# Nanobody design against a bacterial DUF6968 domain-containing protein

Target sequence: MDDPIATMEMMAVHPDGTRAPLIVEIGKPYSVDTEEWACPVSLKPLYPRLPDQHGVDSMQALCLALSLVFDLLSNFKEKGGALQYEEGEEFSINSYGFGRFKPIIQDDPTDE

Starting nanobody, numbered sequentially along the chain: QVQLQESGGGLVQPGGSLRLSCTASESIFSANWMGWYRQISGKERELVARIIYDGSYIDYSDSVKGRFTITRDNTKNTVYLQMNSLKRGDTAVYYCNAERVFDGGLEDIWGQGTQVTVSS

The predicted pose of the binder on its target:
């Protein structure tokens, strides 16, 4: 990706134990048309081909690109992979705020 | 519209070979992972083999490692499963799978399945 606005690096551990760098990059959102913006996203090498994520403005395109990052990392883990720091400790996706959800209205306190 | 088209299943004797093919439609552009799962009667669907778009990573289940080989031809949007030294325990419906990433999300696309029967 040429000139990313943000990057995140981790180690991907495949189900067979093979360990390799995983590089996440976010590109600058750009206007495609009136009320249509696109945001480049890259997660190499695990997802070598990703379409730009689109939204009605640059903020939405960016947010949807970040949401895709979380979905793809979660999918890799669901399918038997692991994500680690270089030292081998589990990578802390939650410290980036990915996937945080706080219901606006809660009727059941056990949903926290 | 058929998104994954499977072929190559059939009846084979133990020790025989089969080659499965799965062609993705153009609508599954940039399928990052493609592969094969199987469902043995009375069991849950299980991974057989999967291969990343550029071929740099391949996952095999332990039960087929050394006997089955997955390959991918991106110019034809096709994956192949060469199944050698087939055993009666390989009898199953084999499903092609593609992990499609699209604008707004991720999904697994499944073929309709092809029967492989290993019997004398």
């Amino acid at each position: 990706m040429d000139d990313p606005i943000a990057t995140m690096e981790m180690m991907a551990v495949h189900p067979d134990g093979t360990r390799a760098p995983l590089i996440v990059e976010i590109g600058k959102p750009y206007s495609v048309d009136t009320e249509e913006w696109a945001c480049p996203v890259s997660l190499k090498p695990l997802y070598p081909r990703l379409p730009d994520q689109h939204g009605v403005d640059s903020m939405q395109a960016l947010c949807l690109a970040l949401s895709l990052v979380f979905d793809l990392l979660s999918n890799f883990k669901e399918k038997g992979g692991a994500l680690q720091y270089e030292e081998g400790e589990e990578f802390s996706i939650n410290s980036y705020g990915f996937g945080r959800f706080k219901p606006i209205i809660q009727d059941d306190p056990t949903d926290e | 519209q058929v998104q994954l088209q499977e072929s190559g299943g059939g009846l084979v004797q133990p020790g025989g070979s089969l080659r499965l093919s799965c062609t993705a439609s153009e609508s599954i552009f940039s399928a990052n992972w493609m592969g094969w799962y199987r469902q043995i009667s009375g069991k849950e669907r299980e991974l057989v083999a999967r291969i990343i778009y550029d071929g740099s990573y391949i996952d095999y289940s332990d039960s087929v490692k050394g006997r089955f080989t997955i390959t991918r031809d991106n110019t034809k949007n096709t994956v192949y499963l060469q199944m050698n030294s087939l055993k009666r325990g390989d009898t199953a419906v084999y499903y092609c799978n593609a992990e499609r990433v699209f604008d707004g999300g991720l999904e697994d696309i499944w073929g309709q399945g092809t029967q492989v029967t290993v019997s004398s």

All structures and binding outcomes here are computed, not measured.

## Round 1: D103Q

D103Q brings a large predicted loss of affinity. In the starting binder, CDR3 residue D103 lies against target Q53 and H54, hydrogen bonding to both the backbone and side chain of H54. The longer, neutral glutamine yields no reliable binding pose.

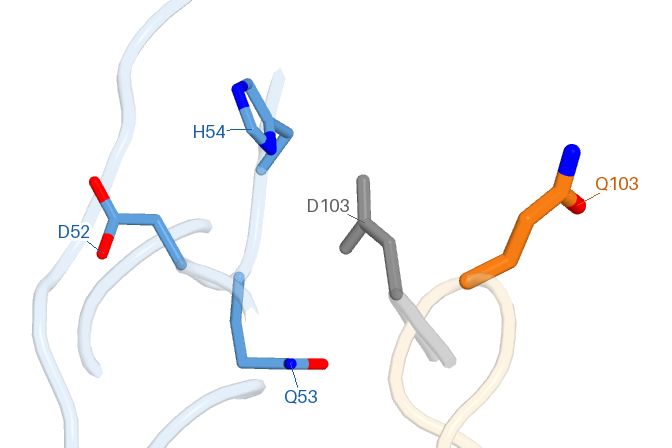
D103Q overlaid on the earlier pose by target D52, Q53 and H54, with the old side chain gray, the new orange and target residues blue. Only one of the repeated predictions is pictured each time, with dashes for its possible hydrogen bonds; the description keeps to bonds found in a majority of the models.

## Round 2: D103S

D103S strongly disfavors predicted binding, again leaving the pose uncertain. Since both longer and shorter neutral residues fare badly, aspartate's reach or charge probably matters beside target H54. D103 stays.

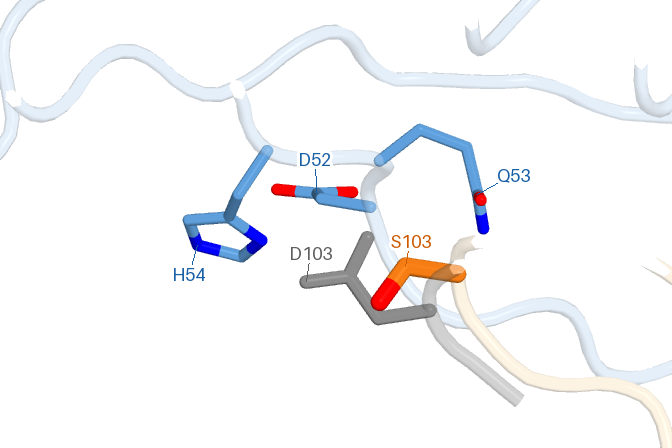
D103S overlaid on the earlier pose by target D52, Q53 and H54.

## Round 3: F29D/Y57L

Should the binder carry F29D/Y57L, its affinity is expected to hold roughly steady. In CDR1, F29 grazes target R49, while D29 makes no lasting contact. In CDR2, Y57 meets target H14, A20 and P45; the smaller leucine keeps only P45. New framework contacts, Y37 with target K79 and L47 with target P15, may offset the losses. Neither change is kept.

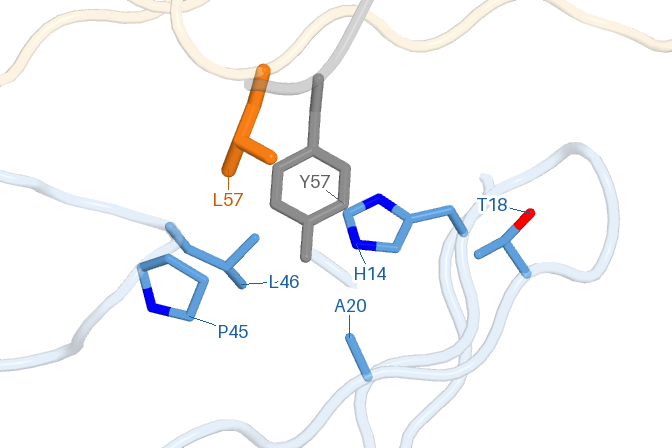
Y57L near target H14, A20, P45 and L46.

## Round 4: G104A

G104A gives a predicted drop in affinity. Glycine and alanine both make a backbone hydrogen bond to target Q53, so the contacts do not explain the drop. The working design remains the starting one.

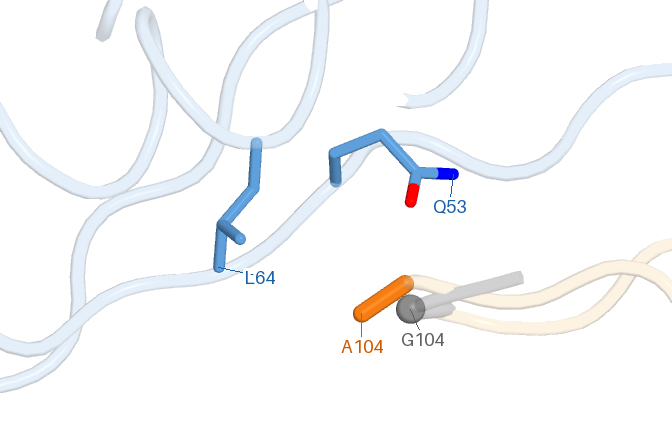
G104A near target Q53 and L64.

## Round 5: Y57L/E107R

Y57L/E107R favors predicted binding and becomes the working design. L57 gives up target H14 and A20 but rests against P45 and L46, a nonpolar patch suited to leucine. Neither glutamate nor arginine at CDR3 position 107 holds a contact. Framework Y37, L47 and K65 gain target K79, P15 and D16 respectively, and binder R50 no longer sits near the like-charged K79. Much of this also occurs in round 3, so the gain cannot be assigned to either change.

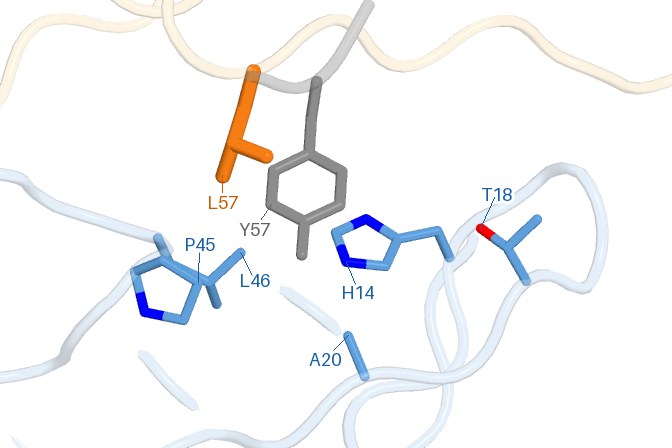
Y57L near target H14, A20, P45 and L46.

## Round 6: S30K

With S30K, affinity is expected to fall sharply. CDR1 residue S30 only brushes target R49, and the lysine variant has no dependable pose. A long, positive side chain may crowd or repel that arginine. S30 stays.

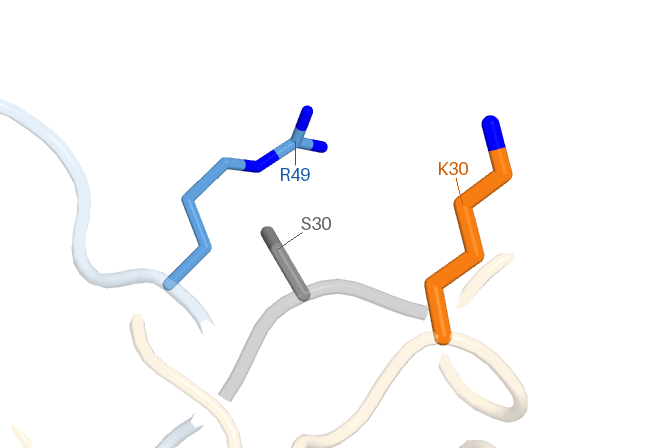
S30K overlaid on the earlier pose by target R49.

## Round 7: R100Y/G104N

R100Y/G104N yields a predicted affinity gain, and both changes carry forward. CDR3 position 100 has no stable contact before or after, and N104 merely skims target Q53, losing glycine's backbone hydrogen bond. Binder D103 trades its earlier hydrogen bonds to target H54 for one between their backbones, N97 hydrogen bonds to target K79, and Y53 meets target R49. The benefit may come from a resettled loop, though neither change is tested alone.

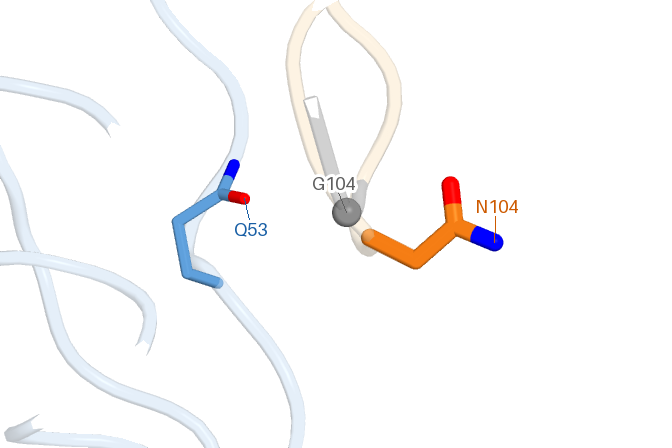
G104N beside target Q53.

## Round 8: N32S/R50I

N32S/R50I weighs heavily against predicted binding and is dropped. In CDR1, S32 keeps asparagine's contact with target Y47. In CDR2, R50 reaches target F76 and hydrogen bonds to the K79 backbone; the shorter, nonpolar isoleucine does neither. Binder L57 and D59 also lose contacts. Removing arginine is a plausible cause, but serine may contribute.

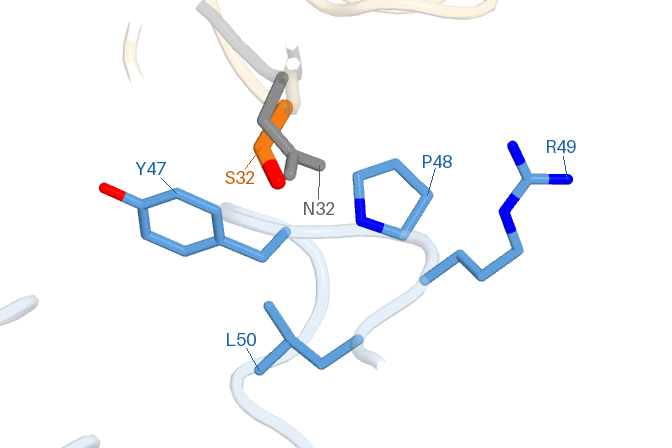
N32S near target Y47, P48, R49 and L50.

## Round 9: N32R/L57V

If the binder carries N32R/L57V, its modelled affinity falls steeply. Position 32 leaves target Y47: arginine hydrogen bonds to Q53, S67 and the L64 backbone, and touches L68. Binder position 57 moves from target L46 to Y47. These contacts belong to a different pose, so they do not simply add to the existing interface. The pair is discarded.

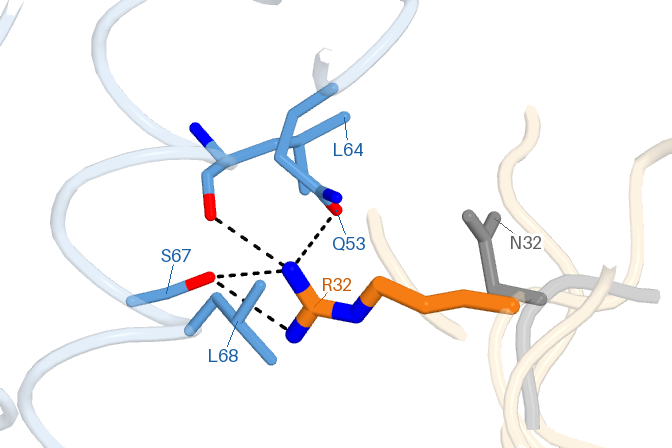
N32R near target Q53, L64, S67 and L68, with the old binder overlaid on the new pose.

## Round 10: N32I/G105W

N32I/G105W produces a large predicted affinity loss and is not kept. I32 still meets target Y47, but W105 loses glycine's backbone hydrogen bond to target Q53. Binder F102 and D103 also lose backbone bonds to target Q53 and H54, and V101 leaves target L50. Tryptophan may distort this part of CDR3, although its effect is not isolated.

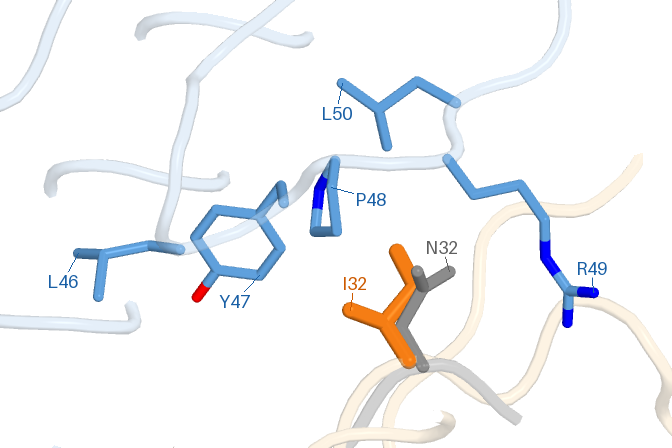
N32I near target L46, Y47, P48, R49 and L50.

## Round 11: Y53W/L57F

Y53W/L57F in CDR2 strongly disfavors modelled binding, leaving the working design unchanged. Binder position 53 shifts from target R49 to P48, position 57 shifts from target L46 to H14, and D59 loses target P15. The larger rings may together displace the loop.

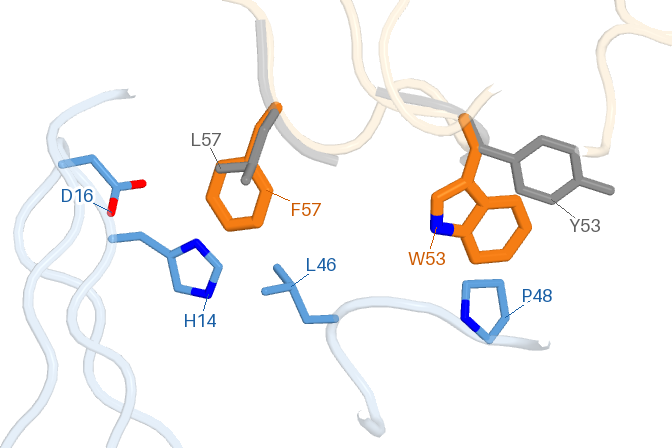
Y53W/L57F near target H14, D16, L46 and P48, with the old binder overlaid on the new pose.

## Round 12: E99F

Should the binder carry E99F, expected affinity drops sharply. CDR3 residue E99 hydrogen bonds to target Y47 and N75 and forms a salt bridge with K79. Phenylalanine lies against Y47, L72 and N75 but supplies none of those bonds, and binder G105 loses its bond to target Q53. Nonpolar contact seems a poor substitute, and E99 stays.

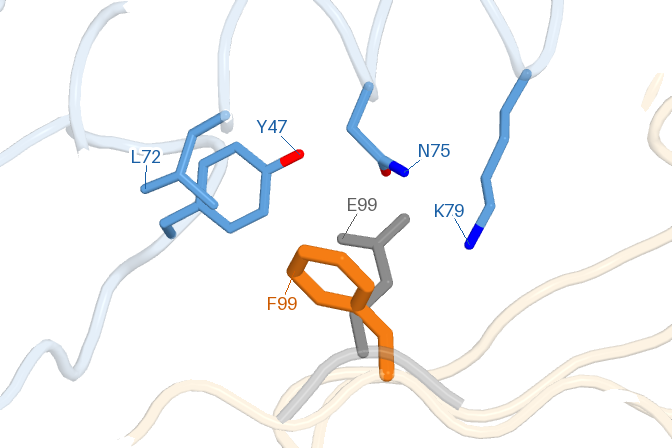
E99F near target Y47, L72, N75 and K79.

## Round 13: Y53H/L106I

Y53H/L106I leads to a large predicted loss of affinity, and neither change is retained. Binder H53 keeps tyrosine's contact with target R49. In CDR3, I106 keeps target L72 and N75 but loses D71. Hydrogen bonds from binder N97 to target K79 and binder F102 to target Q53 disappear as others form. Isoleucine's earlier branching may disturb the fit, but the contacts give no clear cause.

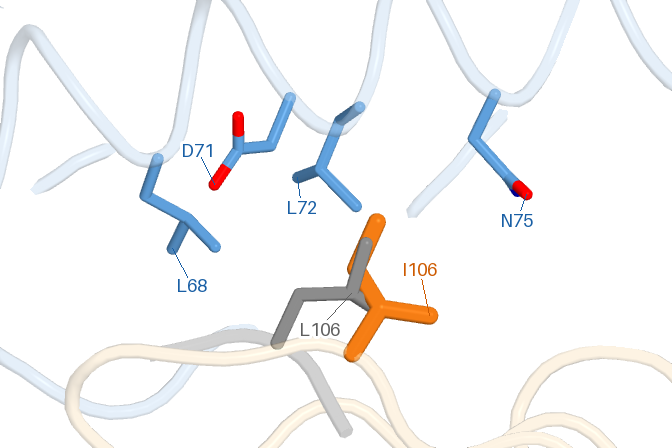
L106I near target L68, D71, L72 and N75.

## Round 14: F29D

F29D favors predicted binding and joins the working design. F29 has no persistent contact here, whereas D29 hydrogen bonds through its backbone to target R49. Binder D108 also gains a hydrogen bond to target N75. Negative charge may suit the area around R49, though no salt bridge appears. The same change makes no lasting contact in round 3, suggesting that context matters.

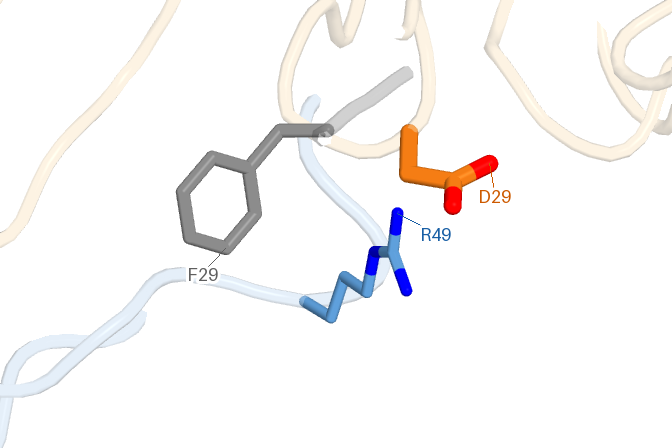
F29D beside target R49.

## Round 15: E99P

With E99P, affinity is predicted to fall steeply, and no reliable pose emerges. Proline removes glutamate's hydrogen bond to target Y47 and salt bridge with K79, and it constrains the backbone. Together with E99F, this points to a need for the carboxylate, so E99 remains.

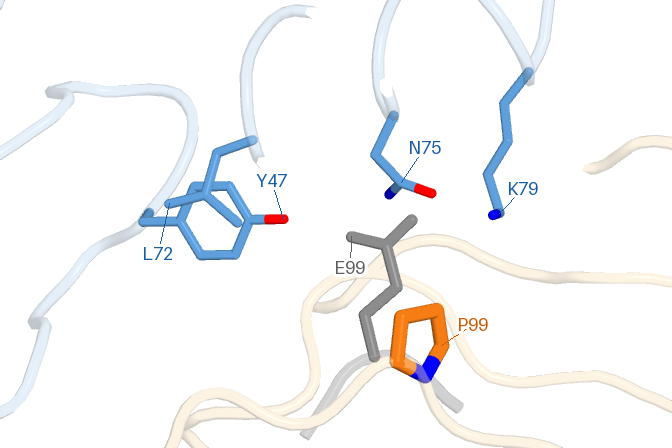
E99P near target Y47, L72, N75 and K79.

## Round 16: D59Y/V101Y

D59Y/V101Y lowers predicted affinity and is not adopted. In CDR2, Y59 preserves aspartate's hydrogen bond to target H14 but loses P15. In CDR3, Y101 keeps target L50 and P51, exchanging L68 for Y47 and L72. Binder N32 and E99 lose their interactions with Y47, and binder R50 loses its bond to the target K79 backbone. The added bulk may displace useful neighbors.

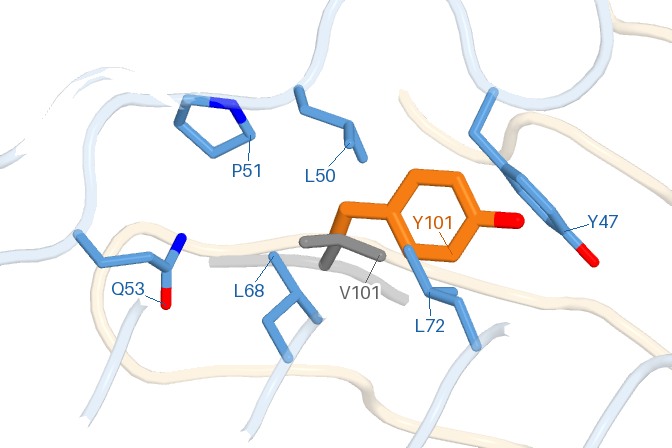
V101Y near target Y47, L50, P51, Q53, L68 and L72.

## The final design

The best design overall comes from round 14 and carries F29D/Y57L/R100Y/G104N/E107R. Its interface is modelled with confidence, and it is predicted to bind far better than the start.

Final sequence: QVQLQESGGGLVQPGGSLRLSCTASESIDSANWMGWYRQISGKERELVARIIYDGSLIDYSDSVKGRFTITRDNTKNTVYLQMNSLKRGDTAVYYCNAEYVFDNGLRDIWGQGTQVTVSS

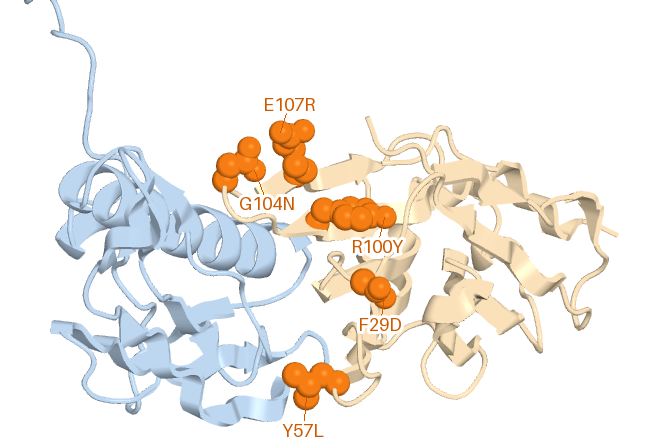
The final complex, with the target pale blue, the binder pale orange and changed side chains as orange spheres.

## What this target wants

The predictions favor two acidic CDR3 residues most clearly: E99 between target Y47 and K79, and D103 beside target H54. Binder N97 and D108 add polar partners for K79, while the backbones of F102, D103 and G105 bond to target Q53 and H54. Modest nonpolar side chains appear to suit the rest of this site, with V101 against target L50, P51 and L68, and L106 against D71 and L72.

In CDR1, the models favor D29 near target R49, with N32 and W33 at target Y47. In CDR2, they support a long R50 reaching target F76 and the K79 backbone, an aromatic Y53 over P48 and R49, and a polar D59 at H14. Framework residues also engage target K79, P15 and D16.

The predictions argue against neutral replacements at binder positions 99 and 103, lysine at 30 and alanine at 104. Larger aromatics at 53, 59, 101 and 105 also look unfavorable, though each appears only alongside another change.